User: The target is the HNH nuclease domain-containing protein from Bacteria.
Target sequence: MTSNSISAELRKFVIQRASGCCEYCLIHQDFSIYTHEVDHIIAVKHGGETTADNLALSCLSCNRHKGSDFATIDQVTKEIVPLFNPRLQVWDEHFYIPNARIEGKTHIGQGTARLLQFNVPNRVLQRQVLMNQGQYP
Starting binder sequence: NEEEEVEDFLEFMEPKLRKAKRNIKMILKAIDETDDDEEKKRLEEHLLDYMEDVVSFVKEQVKEFAGGDEELAKKLFKKVFKIAKDIFFQ

The two are predicted to dock like this:
């Protein structure tokens, strides 16, 4: 997902609203060497608007894996499933965190966790370290 | 002038390096507190991966700032390395 039209004021608002945390995997930007990105939830190429209602803060990993996608294919049903939308949905209704893993409660959550690769070993280890020291979620 | 721009770059880099130190210390603490040999090995690999990310980040920032000027890049690497050394061993 790409954008180059987000004003500095809008960017600051989105970061503050997210409290500096990736709105998909919940990692705070203090724990990443790369800065989190403010980006469109629905990409501009898909008709998404550059407004606070369509912007989210995301870590580099989530941003790269999501790209311009807003949906994926459920691996069991083979149906199109939308990705989690932090502006329209409640995180805890779609995900939970067993042992530093982020698992989906719903088809939306499961598809999002898989596509954004929340649970590759290095990311799970990062969350483990932070959880053990009271810094995650 | 160029010297002012270099100083601004170094001031930009310093908080990133302090953040890196803090995160490395958190990983080292996790390694120290882990009794299981296999988990300790995985955390050590995680530490190495994080350190590689830090090095890559520094290289990318220096390269972008230097804009293809090899001598400036070498000078910046030396200066950033000195700052990192001072931070990590204080």
């Amino acid at each position: 997902m790409t954008s180059n039209s987000i004003s500095a004021e809008l960017r600051k608002f989105v970061i503050q609203r997210a409290s500096g945390c990736c709105e998909y995997c919940l990692i705070h930007q203090d724990f990443s060497i790369y800065t989190h990105e403010v980006d469109h939830i629905i990409a501009v190429k898909h008709g998404g608007e550059t407004t606070a209602d369509n912007l989210a803060l995301s870590c580099l990993s989530c941003n790269r894996h999501k790209g311009s996608d807003f949906a994926t294919i459920d691996q069991v049903t083979k149906e199109i499933v939308p990705l989690f939308n932090p502006r329209l949905q409640v995180w805890d209704e779609h995900f939970y965190i067993p042992n530093a893993r982020i698992e989906g409660k719903t088809h939306i959550g499961q598809g999002t966790a898989r596509l954004l690769q929340f649970n590759v070993p290095n990311r799970v280890l990062q969350r483990q370290v932070l959880m053990n020291q009271g810094q995650y979620p | 002038n160029e010297e002012e721009e270099v100083e601004d770059f170094l001031e930009f880099m310093e908080p990133k390096l302090r953040k890196a130190k803090r995160n490395i210390k958190m990983i080292l603490k996790a390694i120290d507190e882990t009794d299981d040999d296999e988990e300790k090995k995985r955390l050590e690999e995680h530490l190495l991966d994080y350190m590689e990310d830090v090095v890559s980040f520094v290289k990318e920032q220096v390269k972008e700032f230097a804009g293809g000027d090899e001598e400036l890049a070498k000078k910046l690497f030396k200066k950033v390395f000195k700052i990192a050394k001072d931070i990590f061993f204080q």
Every structure and every binding effect discussed here is a computer prediction, not a measurement. The first variant makes two substitutions in the binder's helix 1: A to V at position 20 and A to H at position 30. How does it compare with the starting design as parent?

Reply: It is far inferior by the score, so the starting design remains the parent. A20 only grazes the target's I33, and V20 loses even that. A30 lies against the target's V129; H30 keeps that contact and adds N132. Elsewhere, K19 loses its side-chain hydrogen bonds to the backbone of the target's Q29 and S32, and N23 loses its bond to the backbone of D30. Both new side chains are bulkier than alanine, so crowding is a possible cause, but the pair doesn't show which substitution matters more.

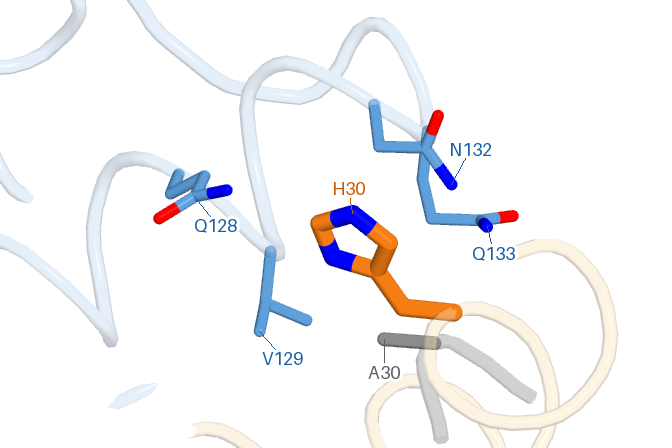
The A to H substitution at binder position 30, with the old side chain in gray, the new one in orange and the target's Q128, V129, N132 and Q133 in blue. Here and below, any dashes link polar atoms that lie close in one sampled model; a bond that most other predictions lack is treated as absent in the text.

User: Next is a single substitution in helix 2, H to F at position 46. What does the histidine do in the parent, and what happens with phenylalanine?

Reply: The variant is superior by the score and becomes the new parent. H46 hydrogen-bonds to the target's N122 and rests against L125 and Q126. F46 gives up the bond but lies against all three residues. Binder residues Y50 and D53 also come into contact with the target's I33. A likely reason is that the nonpolar aromatic ring suits the greasy side chain of L125 better than histidine does.

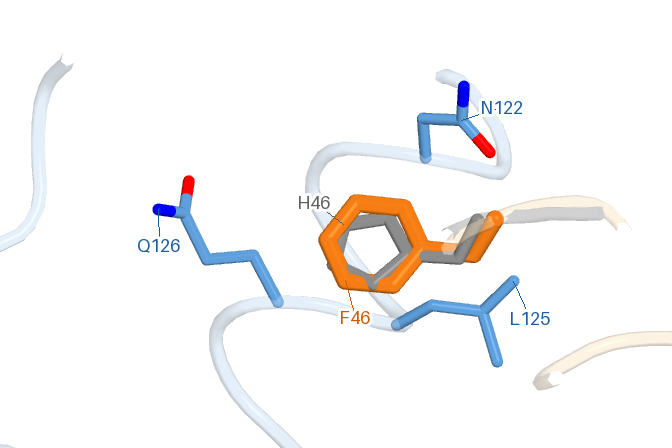
The H to F substitution at binder position 46, shown with the target's N122, L125 and Q126.

User: With F46 in the parent, consider K to L at position 19 in helix 1 together with E to D at position 60 in helix 2. Both residues are charged. What does the pair do?

Reply: It leaves the score about where it was, and the parent stays. K19 uses its side chain to hydrogen-bond to the backbone of the target's Q29 and S32, and it also lies along D30. L19 keeps only the D30 contact. At position 60, aspartate retains glutamate's hydrogen bond to the target's Y34 but not its packing there, perhaps because it is shorter. D53 also loses I33. The predictions register little net cost from these losses.

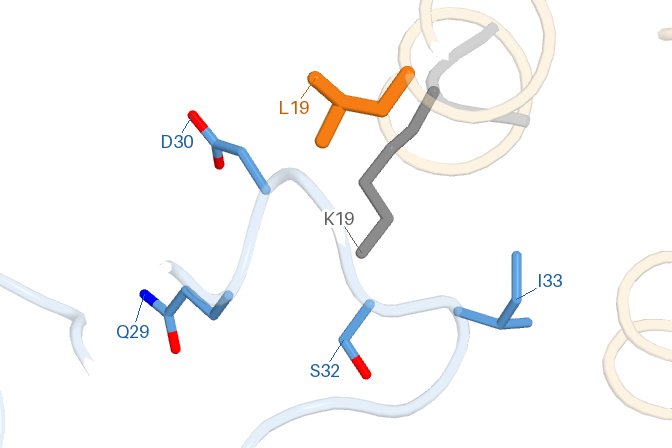
The K to L substitution at binder position 19, shown with the target's Q29, D30, S32 and I33.

User: Now two substitutions near the end of helix 2: F to E at position 57 and E to L at position 60. Does exchanging the characters of these two sites help or hurt?

Reply: The variant is inferior by the score, and the parent is kept. F57 sits against the target's I33 and Y34. E57 still touches both, but a charged side chain is probably a poorer partner for that largely nonpolar surface. Meanwhile E60's hydrogen bond to Y34 disappears, and L60 makes no lasting contact with the target. The two changes come together, so the loss can't be assigned to either.

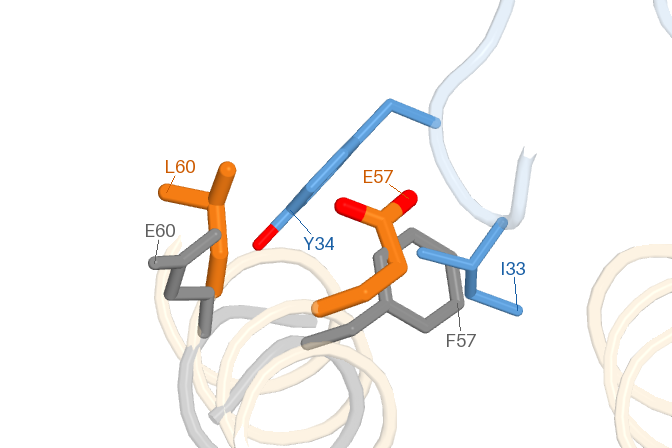
The F to E and E to L substitutions at binder positions 57 and 60, shown with the target's I33 and Y34.

User: What about K to L at position 19 by itself, with E60 left alone?

Reply: There is no real change by the score, so the parent stands. Again, L19 rests against the target's D30 but lacks the lysine's two hydrogen bonds to the backbone of Q29 and S32. Y50 and D53 also drop their contacts with I33. Because this variant isolates position 19, it suggests that the lysine's bonds, although visible in the model, contribute little to predicted binding.

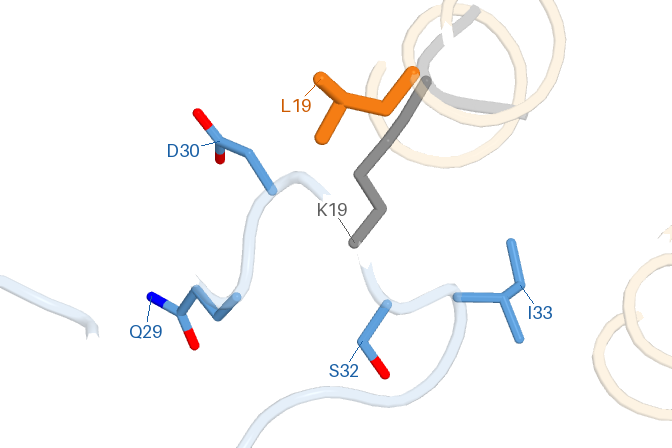
The K to L substitution at binder position 19 on its own, shown with the target's Q29, D30, S32 and I33.

User: The next pair is in helix 1: K to Y at position 16 and M to Q at position 26. How do the new side chains meet the target?

Reply: The variant is inferior by the score and is not carried forward. Y16 gains a contact with the target's I33, where K16 merely brushes T35. M26 lies against the target's F31, L130, Q133 and Q135, and its backbone hydrogen-bonds to Q133. Q26 keeps that backbone bond and adds side-chain bonds to Q133 and Q135, but it loses F31 and L130. F46 also loses L125, and Y50 and D53 lose I33. Trading nonpolar contact for polar contact at position 26 may be part of the problem, though the pair doesn't prove it.

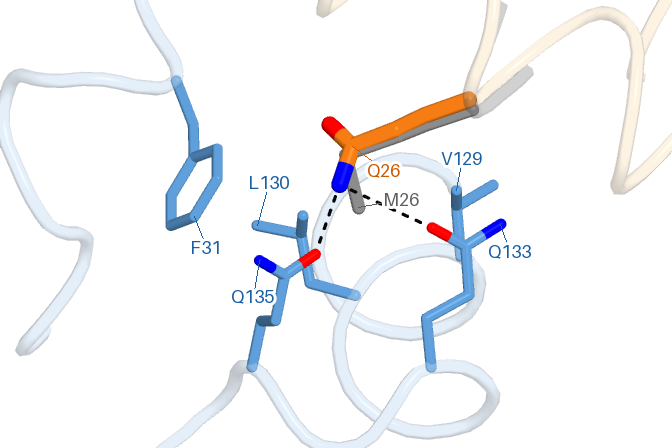
The M to Q substitution at binder position 26, shown with the target's F31, V129, L130, Q133 and Q135.

User: Position 30 comes up again, this time A to S, combined with S to D at position 56 in helix 2. What changes?

Reply: This variant is superior by the score and becomes the new parent. S30 keeps alanine's contact with the target's V129 and gains a hydrogen bond to Q133. Position 56 has no lasting contact with the target before or after, and D53 loses its contact with I33. Serine is small and polar, so it can plausibly add a bond without much extra bulk. Still, the two substitutions are never separated, and D56 could contribute in a way the contacts don't show.

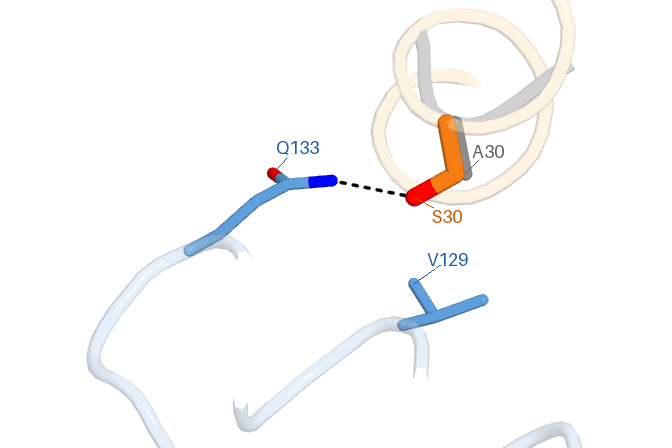
The A to S substitution at binder position 30, shown with the target's V129 and Q133.

User: On this parent, which now carries F46, S30 and D56, try L to V at position 43 in helix 2. Both are nonpolar, so is the difference noticeable?

Reply: Yes: the variant is far inferior by the score, and the parent remains. L43 rests against the target's L125, while V43 only skims V129. Around Q133, M26 loses its backbone hydrogen bond and S30 its side-chain bond; M26 also leaves Q135, while K29 picks up a contact with Q133. Valine's smaller side chain probably fills the space beside L125 less well.

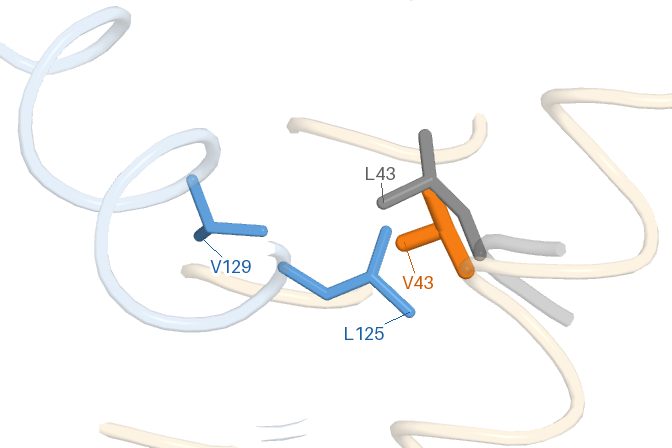
The L to V substitution at binder position 43, shown with the target's L125 and V129.

User: Then K to R at position 16 with K to L at position 19, both in helix 1. Can an arginine at 16 take over from the lysine at 19?

Reply: In terms of contacts it partly does, but the score is essentially level with the parent, which is kept. R16 forms side-chain hydrogen bonds to the backbone of the target's S32 and I33 and lies against I33. L19 keeps D30 but loses the lysine's bonds to the backbone of Q29 and S32. E60 gains packing on Y34, while Y50 loses I33. New polar contacts here appear to bring no clear predicted benefit.

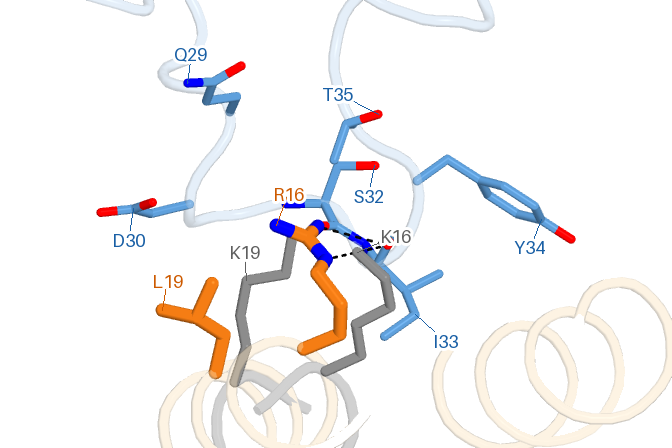
The K to R and K to L substitutions at binder positions 16 and 19, shown with the target's Q29, D30, S32, I33, Y34 and T35.

User: Next, D to E at position 49 in helix 2. The charge stays and the side chain gets longer. What is the effect?

Reply: It is inferior by the score, so the parent stays. D49 hydrogen-bonds to the target's N122, and E49 makes the same bond. The contact list therefore doesn't explain the drop. Glutamate's extra length may fit less comfortably, but that is only an inference.

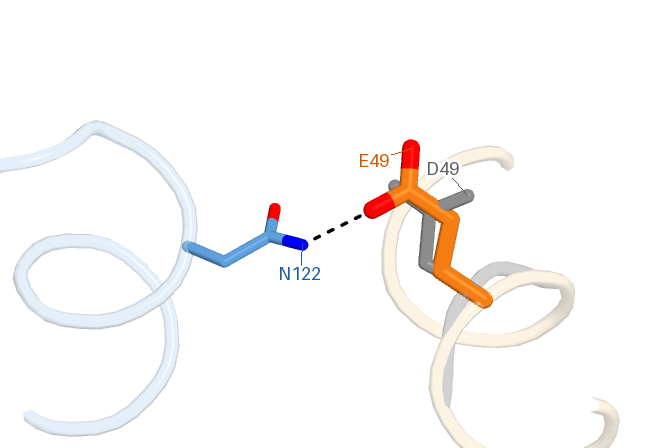
The D to E substitution at binder position 49, shown with the target's N122.

User: Consider M to S at position 26 in helix 1 and Y to E at position 50 in helix 2. What happens to their contacts?

Reply: The variant is far inferior by the score and is set aside. S26 keeps the backbone hydrogen bond to the target's Q133 and adds a side-chain bond to it, but M26's packing against F31, L130, Q133 and Q135 is gone. Y50 rests against I33; E50 has no lasting contact. N23 also loses its bond to the backbone of D30, and S30 loses both V129 and Q133. Removing two sizeable, largely nonpolar side chains is a likely cause, with the shares unknown.

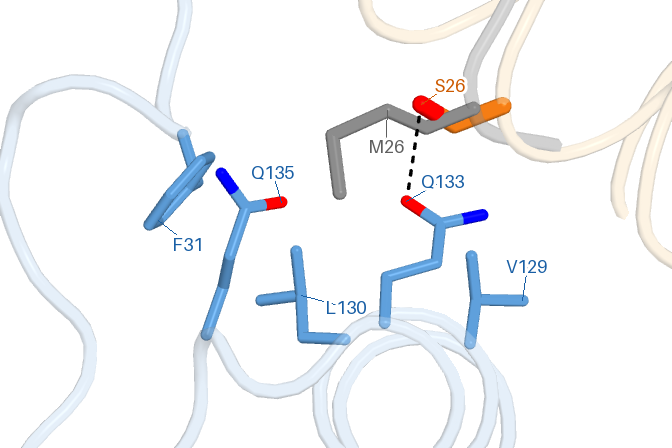
The M to S substitution at binder position 26, shown with the target's F31, V129, L130, Q133 and Q135.

User: How about E to H at position 39, in helix 2?

Reply: By the score it is neither better nor worse to any real degree, and the parent is retained. E39 lightly touches the target's Q128, whereas H39 hydrogen-bonds to it. D53 also regains contact with I33. The added bond may simply be worth little at this site.

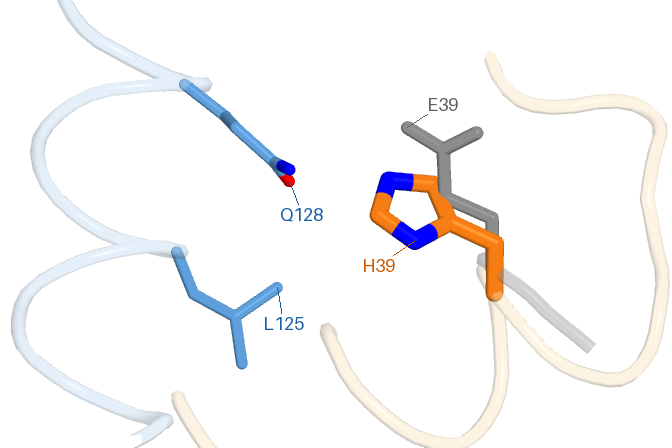
The E to H substitution at binder position 39, shown with the target's L125 and Q128.

User: Position 27 in helix 1 is an isoleucine. What does I to A do there?

Reply: It makes the variant far inferior by the score, so the parent holds. I27 has only slight contact with the target's V129, and A27 actually rests against it more firmly. K29 gains Q133 and F46 gains V129, but M26 loses its backbone bond to Q133, and Y50 and V54 lose I33. Direct contact at position 27 doesn't explain the size of the drop. Losing a large nonpolar side chain may disturb how the binder holds together.

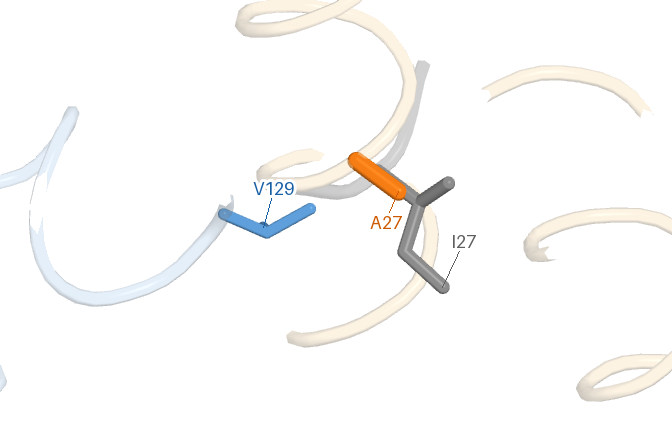
The I to A substitution at binder position 27, shown with the target's V129.

User: Back to the end of helix 2: F to P at position 57 and E to W at position 60. How does this pair behave?

Reply: It is far inferior by the score, and the parent is unchanged. F57 covers the target's I33 and Y34, while P57 has only a faint contact with Y34. E60's hydrogen bond to Y34 is lost, and W60 finds no stable contact, although D53 gains I33. Proline tends to disrupt helices, which may add to the damage, but the tryptophan's share can't be separated.

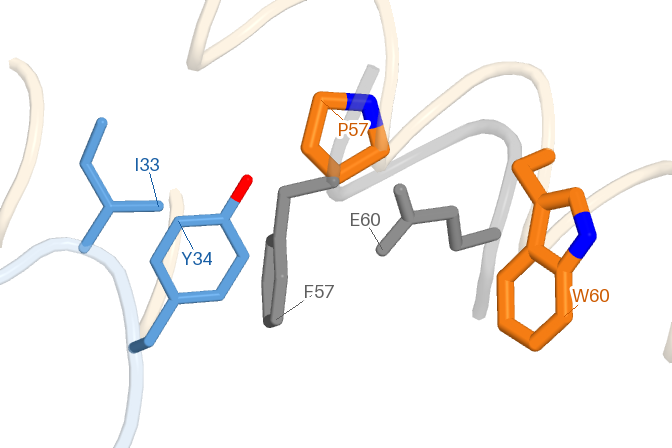
The F to P and E to W substitutions at binder positions 57 and 60, shown with the target's I33 and Y34.

User: And R to I at position 42 with E to R at position 60, both in helix 2?

Reply: That variant is far inferior by the score, so the parent stays in place. R42 lies against the target's L125, and I42 still does, but neighboring L43 loses its own contact with L125. At position 60, the glutamate's bond to Y34 is replaced by an arginine close to the target's R64. Repulsion between these like charges is a plausible contributor, though the change at position 42 may matter too.

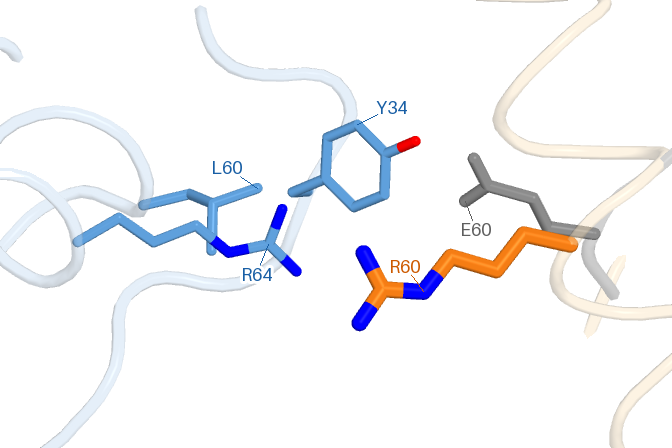
The E to R substitution at binder position 60, shown with the target's Y34, L60 and R64.

User: What does K to S at position 29, in helix 1, do?

Reply: It is inferior by the score, and the parent is kept. Both K29 and S29 make only marginal contact with the target's Q133. The visible losses are next door: M26's backbone bond and S30's side-chain bond, both to Q133. D53 gains I33. Those lost bonds may account for the decline, but the contacts don't show why this substitution causes them to go.

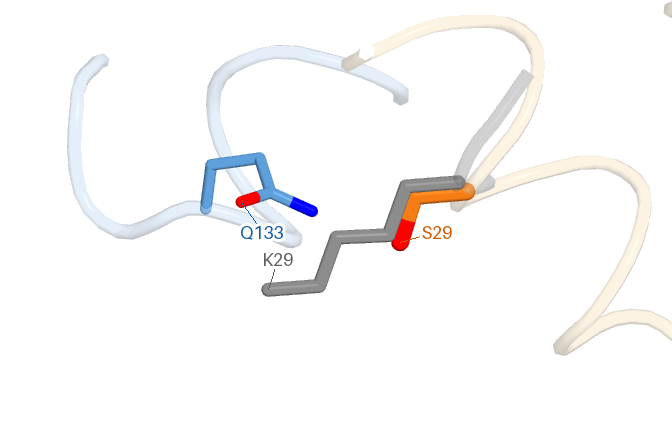
The K to S substitution at binder position 29, shown with the target's Q133.

User: Now K to N at position 19 and E to L at position 60 together. What is the result?

Reply: The score hardly moves, and the parent remains. N19 loses the lysine's bonds to the backbone of the target's Q29 and S32 and has only a light touch on D30. L60 gives up the hydrogen bond to Y34 but packs against that residue instead. Nonpolar contact with the tyrosine's ring may offset the lost bond.

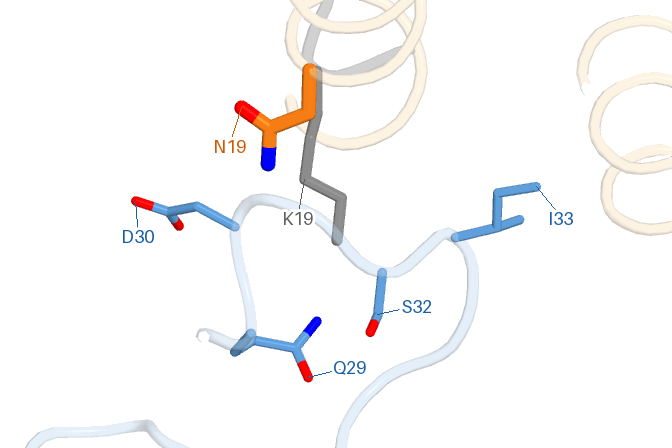
The K to N substitution at binder position 19, shown with the target's Q29, D30, S32 and I33.

User: Take F to V at position 57, without touching position 60. Is an aromatic side chain needed there?

Reply: The prediction leans that way: the variant is inferior by the score, and the parent is not replaced. V57 still contacts the target's I33 and Y34, as F57 does. However, K19 loses its bond to the backbone of Q29, and E60 loses its bond to Y34. Valine is smaller and has no ring, so it probably covers this surface less fully.

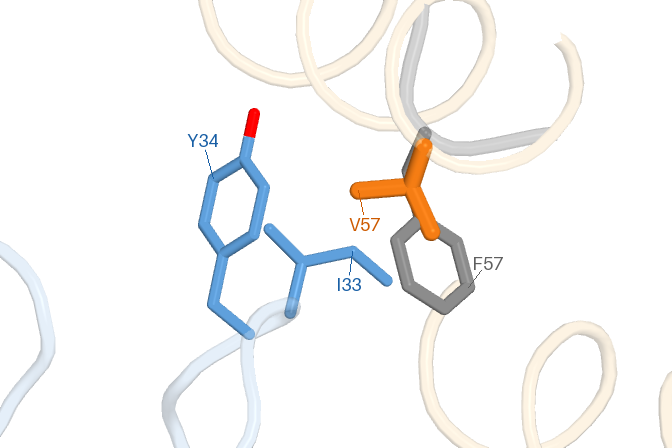
The F to V substitution at binder position 57, shown with the target's I33 and Y34.

User: Which design is best overall, and what does this target want from a binder?

Reply: The best is the parent carrying H to F at position 46, A to S at position 30 and S to D at position 56. It is superior to the starting design by the score, and its interface is modelled with confidence.
Best binder sequence: NEEEEVEDFLEFMEPKLRKAKRNIKMILKSIDETDDDEEKKRLEEFLLDYMEDVVDFVKEQVKEFAGGDEELAKKLFKKVFKIAKDIFFQ

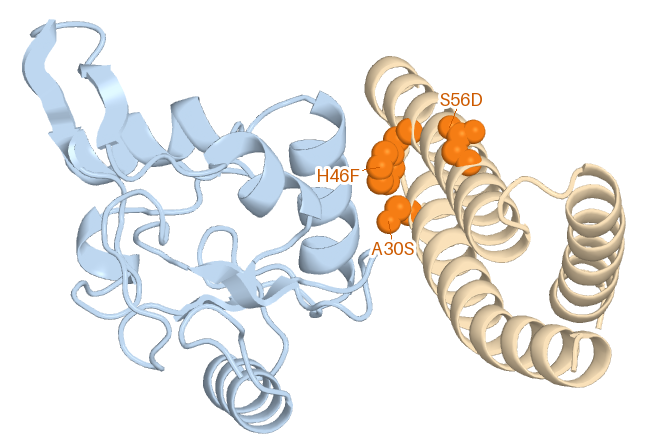
The whole complex, with the target in pale blue, the binder in pale orange and the side chains at positions 30, 46 and 56 as orange spheres.

The predictions favor nonpolar side chains of the right size facing the target's helix residues N122 to Q133. F46 and L43 both meet L125: phenylalanine scores above histidine at 46, and leucine far above valine at 43. M26 reaches F31 and L130, and both variants with a polar residue there lose ground, though each also carries another substitution. I27 should stay large as well, even though it hardly meets the target.

Against the target's loop residues I33 and Y34, the predictions favor phenylalanine at position 57. Valine alone is worse, and glutamate and proline also fail, each alongside a change at position 60. Y50 and V54 add contact with I33, but neither is tested alone.

Polar groups help selectively. Small S30 can bond to Q133 while keeping V129, whereas the variant with bulky H30 does badly; both results come from pairs. D49, bonded to N122, is preferred to glutamate, and K29 to serine. By contrast, position 19 tolerates leucine or asparagine, and position 39 accepts histidine, so extra hydrogen bonds at those sites don't guarantee a better score.

Position 60 is flexible within limits: aspartate or leucine can hold level in some pairings. Arginine near the target's R64 looks best avoided, as does tryptophan, although both are seen only in pairs. Overall, the predictions favor protecting the nonpolar contacts first, then adding small polar groups where they fit.